# Designing a minibinder for a Mov34/MPN/PAD-1 family protein

The target is a Mov34/MPN/PAD-1 family protein from Alicyclobacillus acidiphilus.

Target sequence: MTLWNESRSVYPAALLAALVDHAIAAWPNECVGLVVSRGDRAWAIPLPAAASPTQVWALEDWLISTLYSLEDAGIPILAAYHSHPGGLAAPSEADVHFAATARDHILLVKTNGTFIPKVFTWTADLK

Starting binder: MKSVEKIVIKQEGDNVKILFISGDKTAVITLPVSEVKKLNKEMIEKALEENGFSVEDYKKFQESQMEKSENGEFDVEVDGVPVAIPYLPFLN

Modelled complex:
């Protein structure tokens, strides 16, 4: 049983470029954030975090406050994202906790001096 | 007292830093990566007060950033990147 599948969801190129910019700015550490939408617009919310090149932990009080504010504003979360500076091209078992935030996940994979976004859908429940 | 005009959050080495800025004045919280879960409301309030920043205006700062987030300027940076919707821990 796999914990995730590749997603068929399509995200705007400008949005994906913004995620790549965050991954580059955070290098050599992992980065983390949210993708949200309102109307026909989608955008990134970088999250403050403690990180290493192999792990990332969003600052919990900031994440919780962000989630409440998005809910109050009626702004749905389309995906969470984070980066793999070591180039691992798939989520790890430890990454399954992102399923509680959104069913889609965008992984920024270090490739040839930049990051390539890959989109996954979690098979676990979002609780 | 000063009103927070900008917030910068970044990791430098093994530390996470949160900077609250008004002009050339700064209040700073520095936490080792291993201790970031210790960040709490009292720590933020203390850092602001000790550096002459208004805690009362901090909540108003967050509300103003919410309005700016749709199409506007953002006065919060994370890892050197402007935040589209900067959501801050609430102080109540």
């Amino acid at each position: 049983m796999t914990l995730w599948n590749e997603s068929r969801s399509v995200y705007p190129a400008a949005l994906l470029a913004a995620l790549v910019d965050h991954a580059i700015a955070a290098w050599p550490n992992e980065c983390v954030g949210l993708v949200v939408s309102r109307g026909d617009r989608a955008w990134a919310i970088p999250l403050p975090a403690a990180a290493s090149p192999t792990q990332v932990w969003a600052l919990e009080d900031w994440l919780i406050s962000t989630l409440y504010s998005l809910e109050d504003a009626g702004i749905p979360i389309l995906a969470a994202y984070h980066s793999h500076p070591g180039g691992l091209a798939a989520p790890s078992e430890a990454d399954v906790h992102f399923a509680a935030t959104a069913r889609d996940h965008i992984l920024l994979v270090k490739t040839n001096g930049t990051f390539i976004p890959k989109v996954f859908t979690w098979t676990a429940d979002l609780k | 007292m000063k009103s927070v005009e900008k917030i910068v959050i970044k990791q430098e080495g093994d530390n996470v830093k949160i900077l609250f800025i008004s002009g050339d004045k700064t209040a700073v919280i520095t936490l080792p990566v291993s201790e970031v879960k210790k960040l709490n409301k009292e720590m933020i309030e203390k850092a602001l007060e000790e550096n002459g920043f208004s805690v009362e205006d901090y909540k108003k700062f967050q509300e103003s950033q919410m309005e700016k987030s749709e199409n506007g300027e953002f006065d919060v940076e994370v890892d050197g990147v402007p935040v589209a919707i900067p959501y801050l821990p609430f102080l109540n």

All structures and changes in binding described here are computer predictions, not measurements.

## 1. D79E + V83L

This pair of mutations is predicted to weaken binding greatly. In the starting binder, loop residue Asp79 hydrogen-bonds to the target's His22, and Val83 lies against the target's Pro46. Both replacements add a carbon, which may disturb a close fit, but the candidate has no reliable pose to show which matters. The starting design is retained.

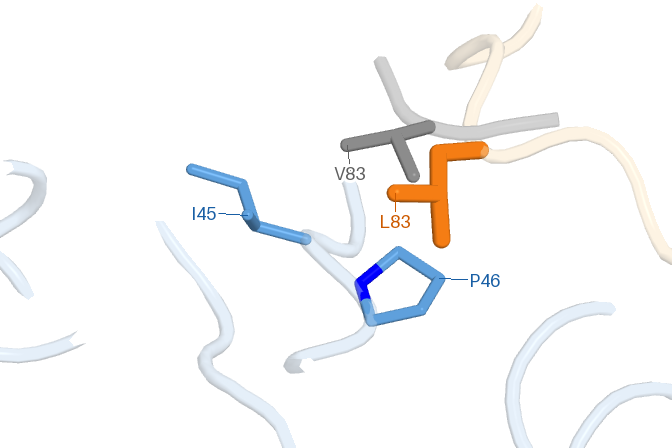
V83L overlaid on the earlier pose near Ile45 and Pro46, with the old side chain gray, the new one orange and target residues blue. Here and below, any dashes link polar atoms that lie close in one sampled model; some don't hold up in repeat predictions, and the text doesn't count them.

## 2. P82A

Alanine here is predicted to weaken binding sharply, and is dropped. The binder's Pro82 only grazes target Pro46, so lost contact is an unlikely explanation. Proline restricts backbone rotation and may hold this loop in shape; without it, the binder cannot be placed with confidence.

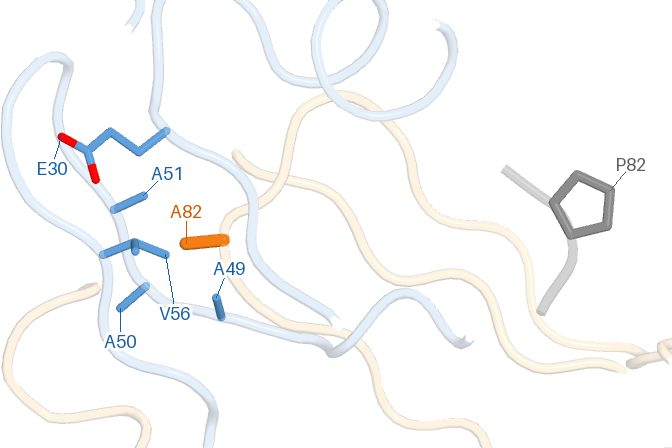
P82A overlaid on the earlier pose, with target Ala49, Ala50 and Ala51.

## 3. Q11N + I85V

Predicted binding is essentially unchanged, so neither mutation is kept. Gln11, on the binder's first strand, hydrogen-bonds to the backbone of target Ala51. The shorter Asn11 bonds to the backbone of both Ala49 and Ala51, while binder position 85 has no consistent contact before or after. The pose shifts, costing the binder's Asp79 its hydrogen bond and Val78 some packing, so gains and losses may cancel.

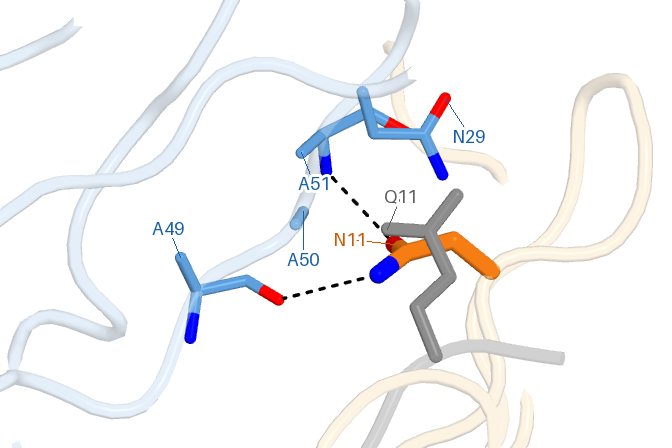
Q11N beside target Ala49, Ala50 and Ala51.

## 4. A84P + Y87V

Together these loop mutations are predicted to strengthen binding, and the candidate becomes the best design so far. The binder's Ala84 made no lasting contact, whereas Pro84 rests on target Trp43. Proline suits an aromatic surface and may also stiffen the loop. Binder Val87 keeps the tyrosine's contact with Ser69 and adds Thr66, both on a target helix. Either mutation could account for the gain.

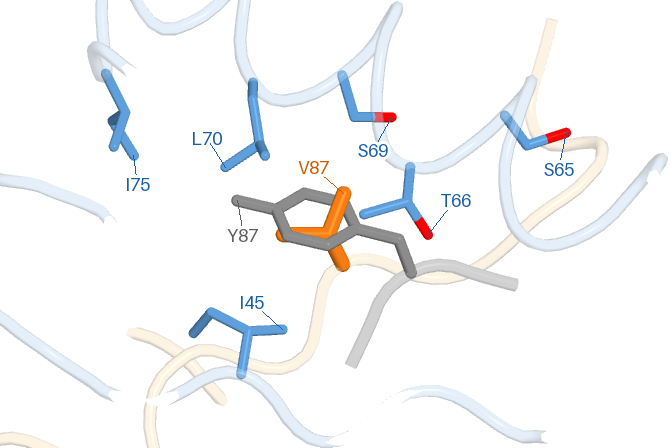
Y87V near target Ser65, Thr66 and Ser69.

## 5. I18F + D79H

Binding is predicted to weaken substantially, and the pair is discarded. On the binder's second strand, Phe18 presses against target Leu59 and Trp62, which Ile18 only brushed. However, His79 loses the aspartate's charge and its hydrogen bond to target His22, and the binder's Val16 and Val87 each lose a contact. The extra aromatic packing appears not to repay these losses.

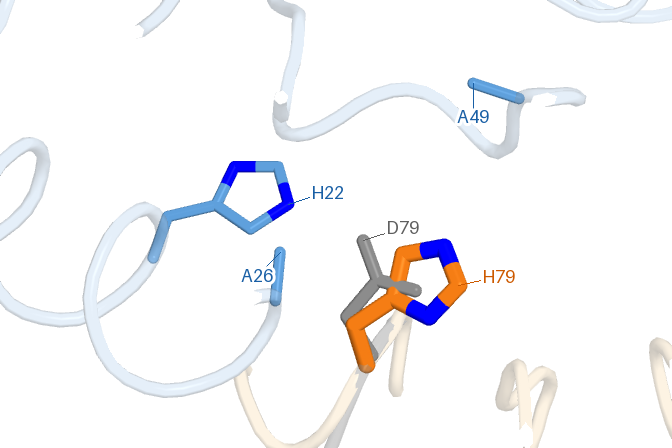
D79H with target His22, Ala26 and Ala49.

## 6. V83Y + I85L

This candidate is predicted to strengthen binding and replaces the best design so far. Where the binder's Val83 touched target Pro46, Tyr83 reaches Ile45 and Trp62 and hydrogen-bonds to Thr66. Tyrosine fits such a mixed site, offering a ring for nonpolar surfaces and a hydroxyl for a polar partner.

Binder Ile85, which by this stage contacts target Arg38, Ile45 and Ile75, gives way to a leucine lying against Ile45, Thr66 and Leu70. Binder Val87 loses its contact with Thr66. The two new residues seem to fill the space between a target strand and helix, though their contributions cannot be separated.

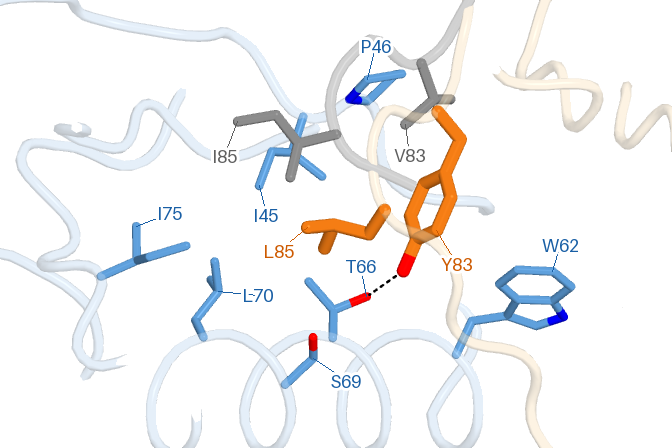
V83Y and I85L among target Ile45, Trp62, Thr66 and Leu70.

## 7. V87K

Lysine is predicted to strengthen binding further, giving a new best design so far. The binder's Val87 sat against target Ser65 and Ser69, whereas Lys87 only skims these and Asp72. Packing therefore does not explain the gain. A positive charge may suit this polar patch near an aspartate, although no salt bridge is seen.

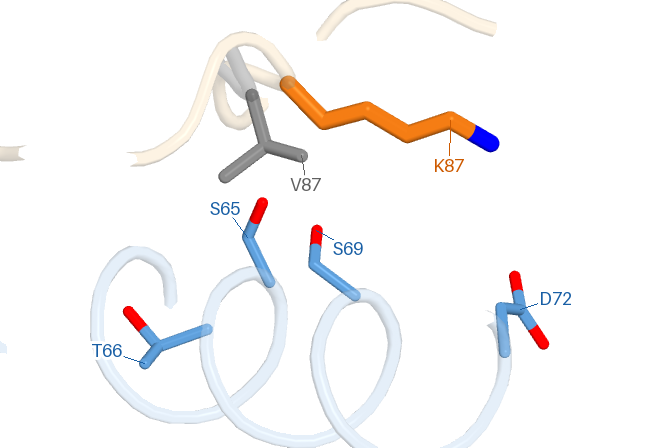
V87K beside target Ser65, Ser69 and Asp72.

## 8. D79L + F90Y

These mutations are predicted to weaken binding severely and are not kept. The binder's Leu79 cannot make the aspartate's side-chain hydrogen bond to target His22, and Tyr90 adds a hydroxyl to a ring that rested on target Asp61. No dependable pose emerges, leaving the cause unresolved.

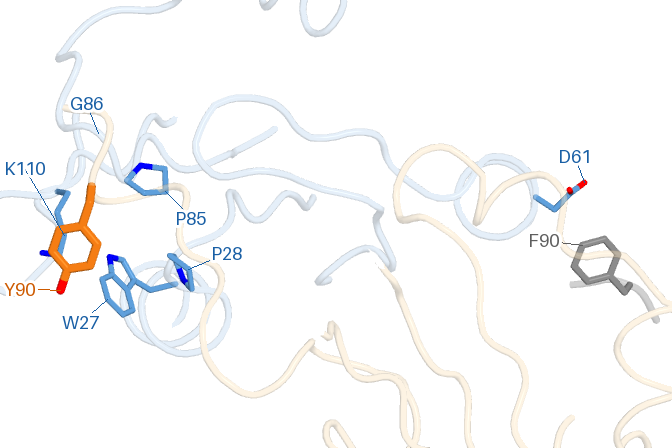
F90Y overlaid on the earlier pose, with target Trp27, Pro28 and Asp61.

## 9. I18V + F90M

The pair is set aside because it is predicted to weaken binding markedly. Shortening the binder's Ile18 removes its light contact with target Trp62. Near the binder's C-terminus, flexible Met90 meets Trp62 instead of Asp61, and the pose shifts. The rigid phenylalanine ring may have helped position this tail, but its role is not isolated.

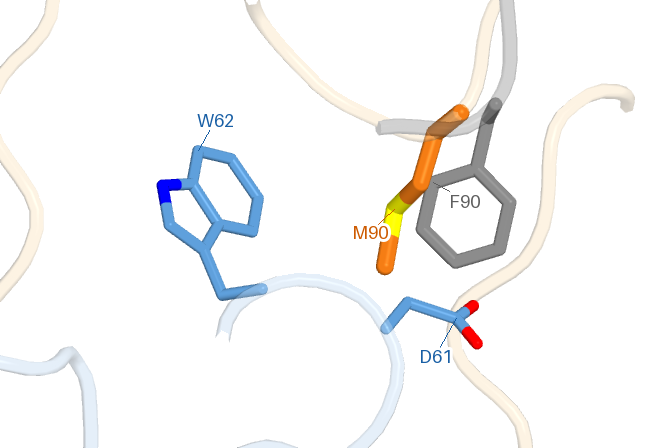
F90M with target Asp61 and Trp62.

## 10. P89L

On its own, this mutation is predicted to weaken binding greatly, and is rejected. The binder's Pro89 nestles against Asp61 and Trp62 on the target helix, and the leucine candidate has no trustworthy pose. Leucine is also nonpolar, which suggests that proline's compact ring or its backbone constraint is what counts.

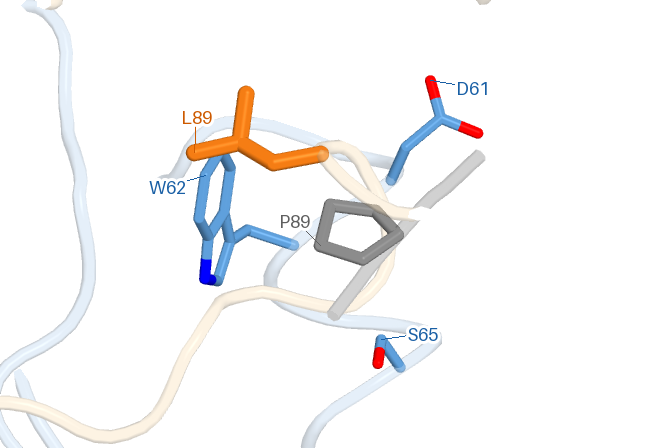
P89L overlaid on the earlier pose near target Asp61, Trp62 and Ser65.

## 11. V36Y + P89F

A large predicted weakening of binding rules out this candidate. The binder's loop residue Val36 fits against target Ala50 and Leu59, where tyrosine may be too bulky, but there is no credible pose to inspect. Since losing binder Pro89 was already costly alone, the result says little about position 36.

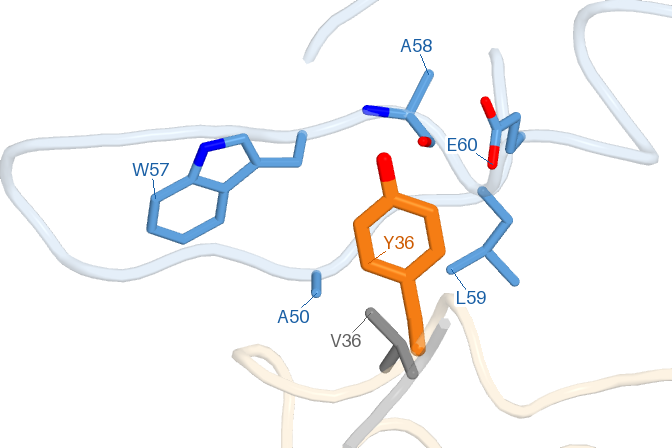
V36Y overlaid on the earlier pose, with target Ala50, Trp57 and Leu59.

## 12. V78L + P89V

Again binding is predicted to weaken sharply, and the best design so far stands. Val78, on the binder's fourth strand, normally covers target Pro46, Leu47 and Pro48. The binder now docks differently, with Leu78 on target Ala26 and Val89 on Pro12, Ala14 and Leu15, its backbone hydrogen-bonded to that of Ala42. These contacts probably reflect the loss of the original fit more than a useful new site.

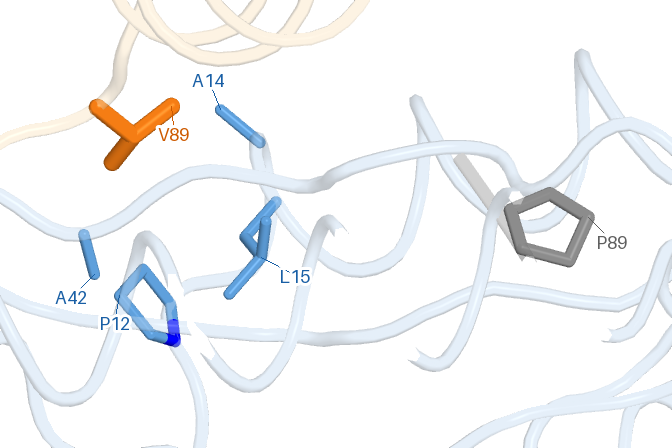
P89V with the old binder overlaid on the new pose, near target Pro12, Ala14, Leu15 and Ala42.

## 13. P84L

Leucine is predicted to weaken binding considerably, so proline stays. The binder's Pro84 spans target Trp43 and Ile45. Leu84 keeps Trp43 and adds a backbone hydrogen bond to it, but gives up Ile45. Elsewhere, binder Tyr83 gains a hydrogen bond to target Trp62, while binder Pro89 leaves target Asp61. The new bonds apparently cannot replace proline's packing and its restraint on the loop.

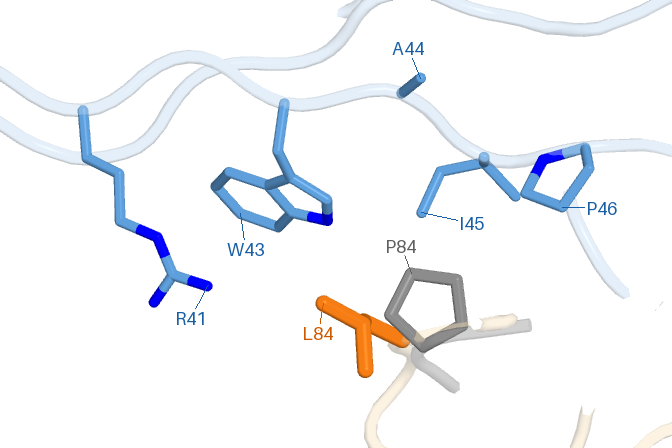
P84L beside target Trp43, Ala44 and Ile45.

## 14. V78A + P82S

This combination is predicted to weaken binding heavily and is abandoned. The binder adopts another pose, in which neither new residue holds a contact. Alanine offers less surface than valine for target Pro46 to Pro48, and serine probably loosens the binder's loop, as suggested for P82A.

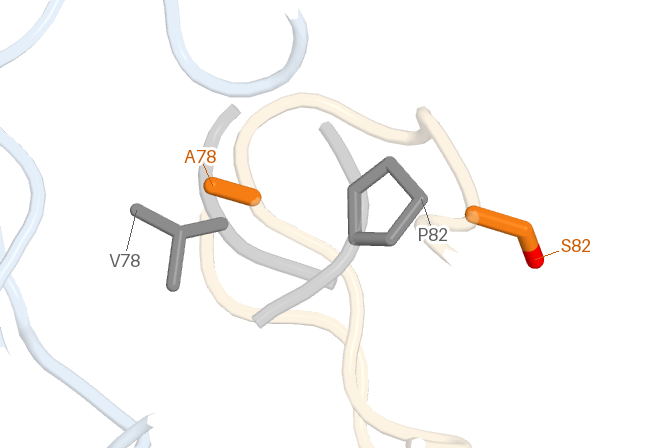
V78A and P82S with the old binder overlaid on the new pose, where no target residue is close enough to draw.

## 15. V78T

Despite its similar shape, threonine is predicted to weaken binding greatly, and is not adopted. It replaces one methyl group of the binder's Val78 with a hydroxyl, and no convincing pose remains. The likely cost is placing a polar group against the nonpolar surface of target Pro46, Leu47 and Pro48.

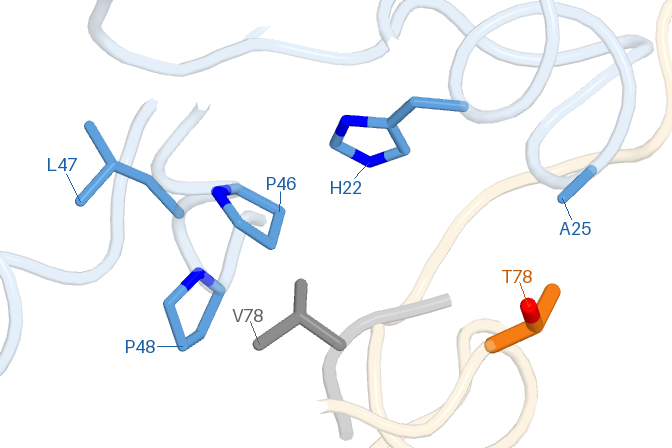
V78T overlaid on the earlier pose, with target Pro46, Leu47 and Pro48.

## 16. P82V + L88M

These mutations are predicted to weaken binding substantially and are discarded. The binder's Leu88 lightly touched target Trp62 and Ser65; in a different pose, Met88 lies on Leu15, Ala18 and Trp43. Binder Val82 has no stable contact. Losing Pro82 may be explanation enough, leaving methionine's effect unknown.

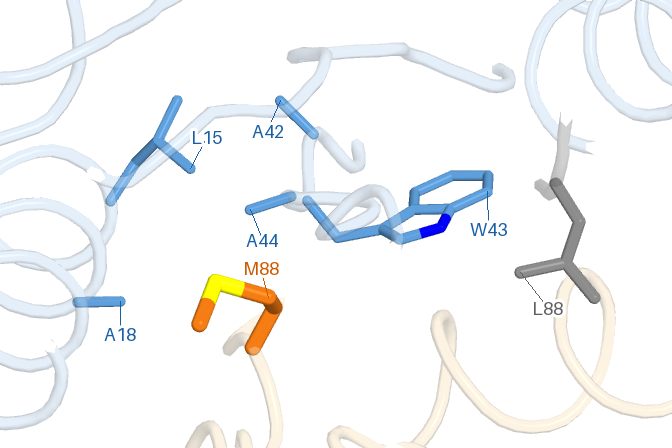
L88M with the old binder overlaid on the new pose, near target Leu15, Ala18 and Trp43.

## What the target wants from a binder

The best design overall is candidate 7, carrying V83Y + A84P + I85L + Y87K. It is predicted to bind far more strongly than the starting design, with a confidently modelled interface.

Final binder: MKSVEKIVIKQEGDNVKILFISGDKTAVITLPVSEVKKLNKEMIEKALEENGFSVEDYKKFQESQMEKSENGEFDVEVDGVPYPLPKLPFLN

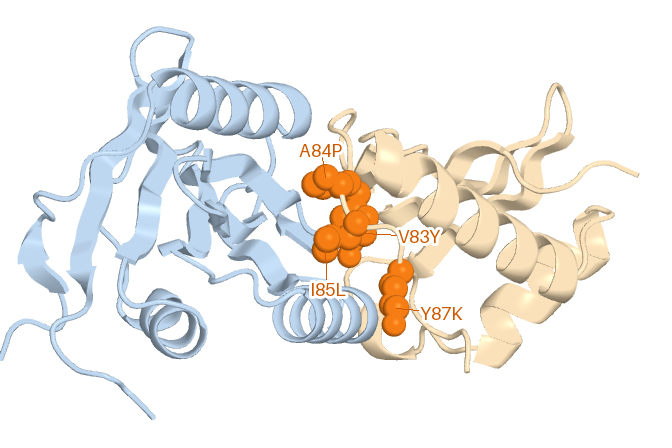
The final complex, with the target pale blue, the binder pale orange and side chains that differ from the start as orange spheres.

The predictions favor compact nonpolar side chains along the target's Pro46 to Ala50 stretch, supplied by binder Ile9, Val16, Val33, Val36, Val78 and Val81. Binder Gln11 and Asp79 add hydrogen bonds to the target's Ala51 backbone and His22. Aspartate is the safer choice at 79, although it was never replaced alone.

In the binder's C-terminal loop, they favor tyrosine at 83, proline at 84 and leucine at 85, together covering target Trp43, Ile45, Trp62, Thr66 and Leu70. Lysine suits binder position 87 near target Asp72, while Pro89 and Phe90 meet the target helix at Asp61.

The predictions argue most clearly against making binder position 78 polar or replacing the prolines at 82, 84 and 89. Even a proline that scarcely contacts the target may shape the loop that does.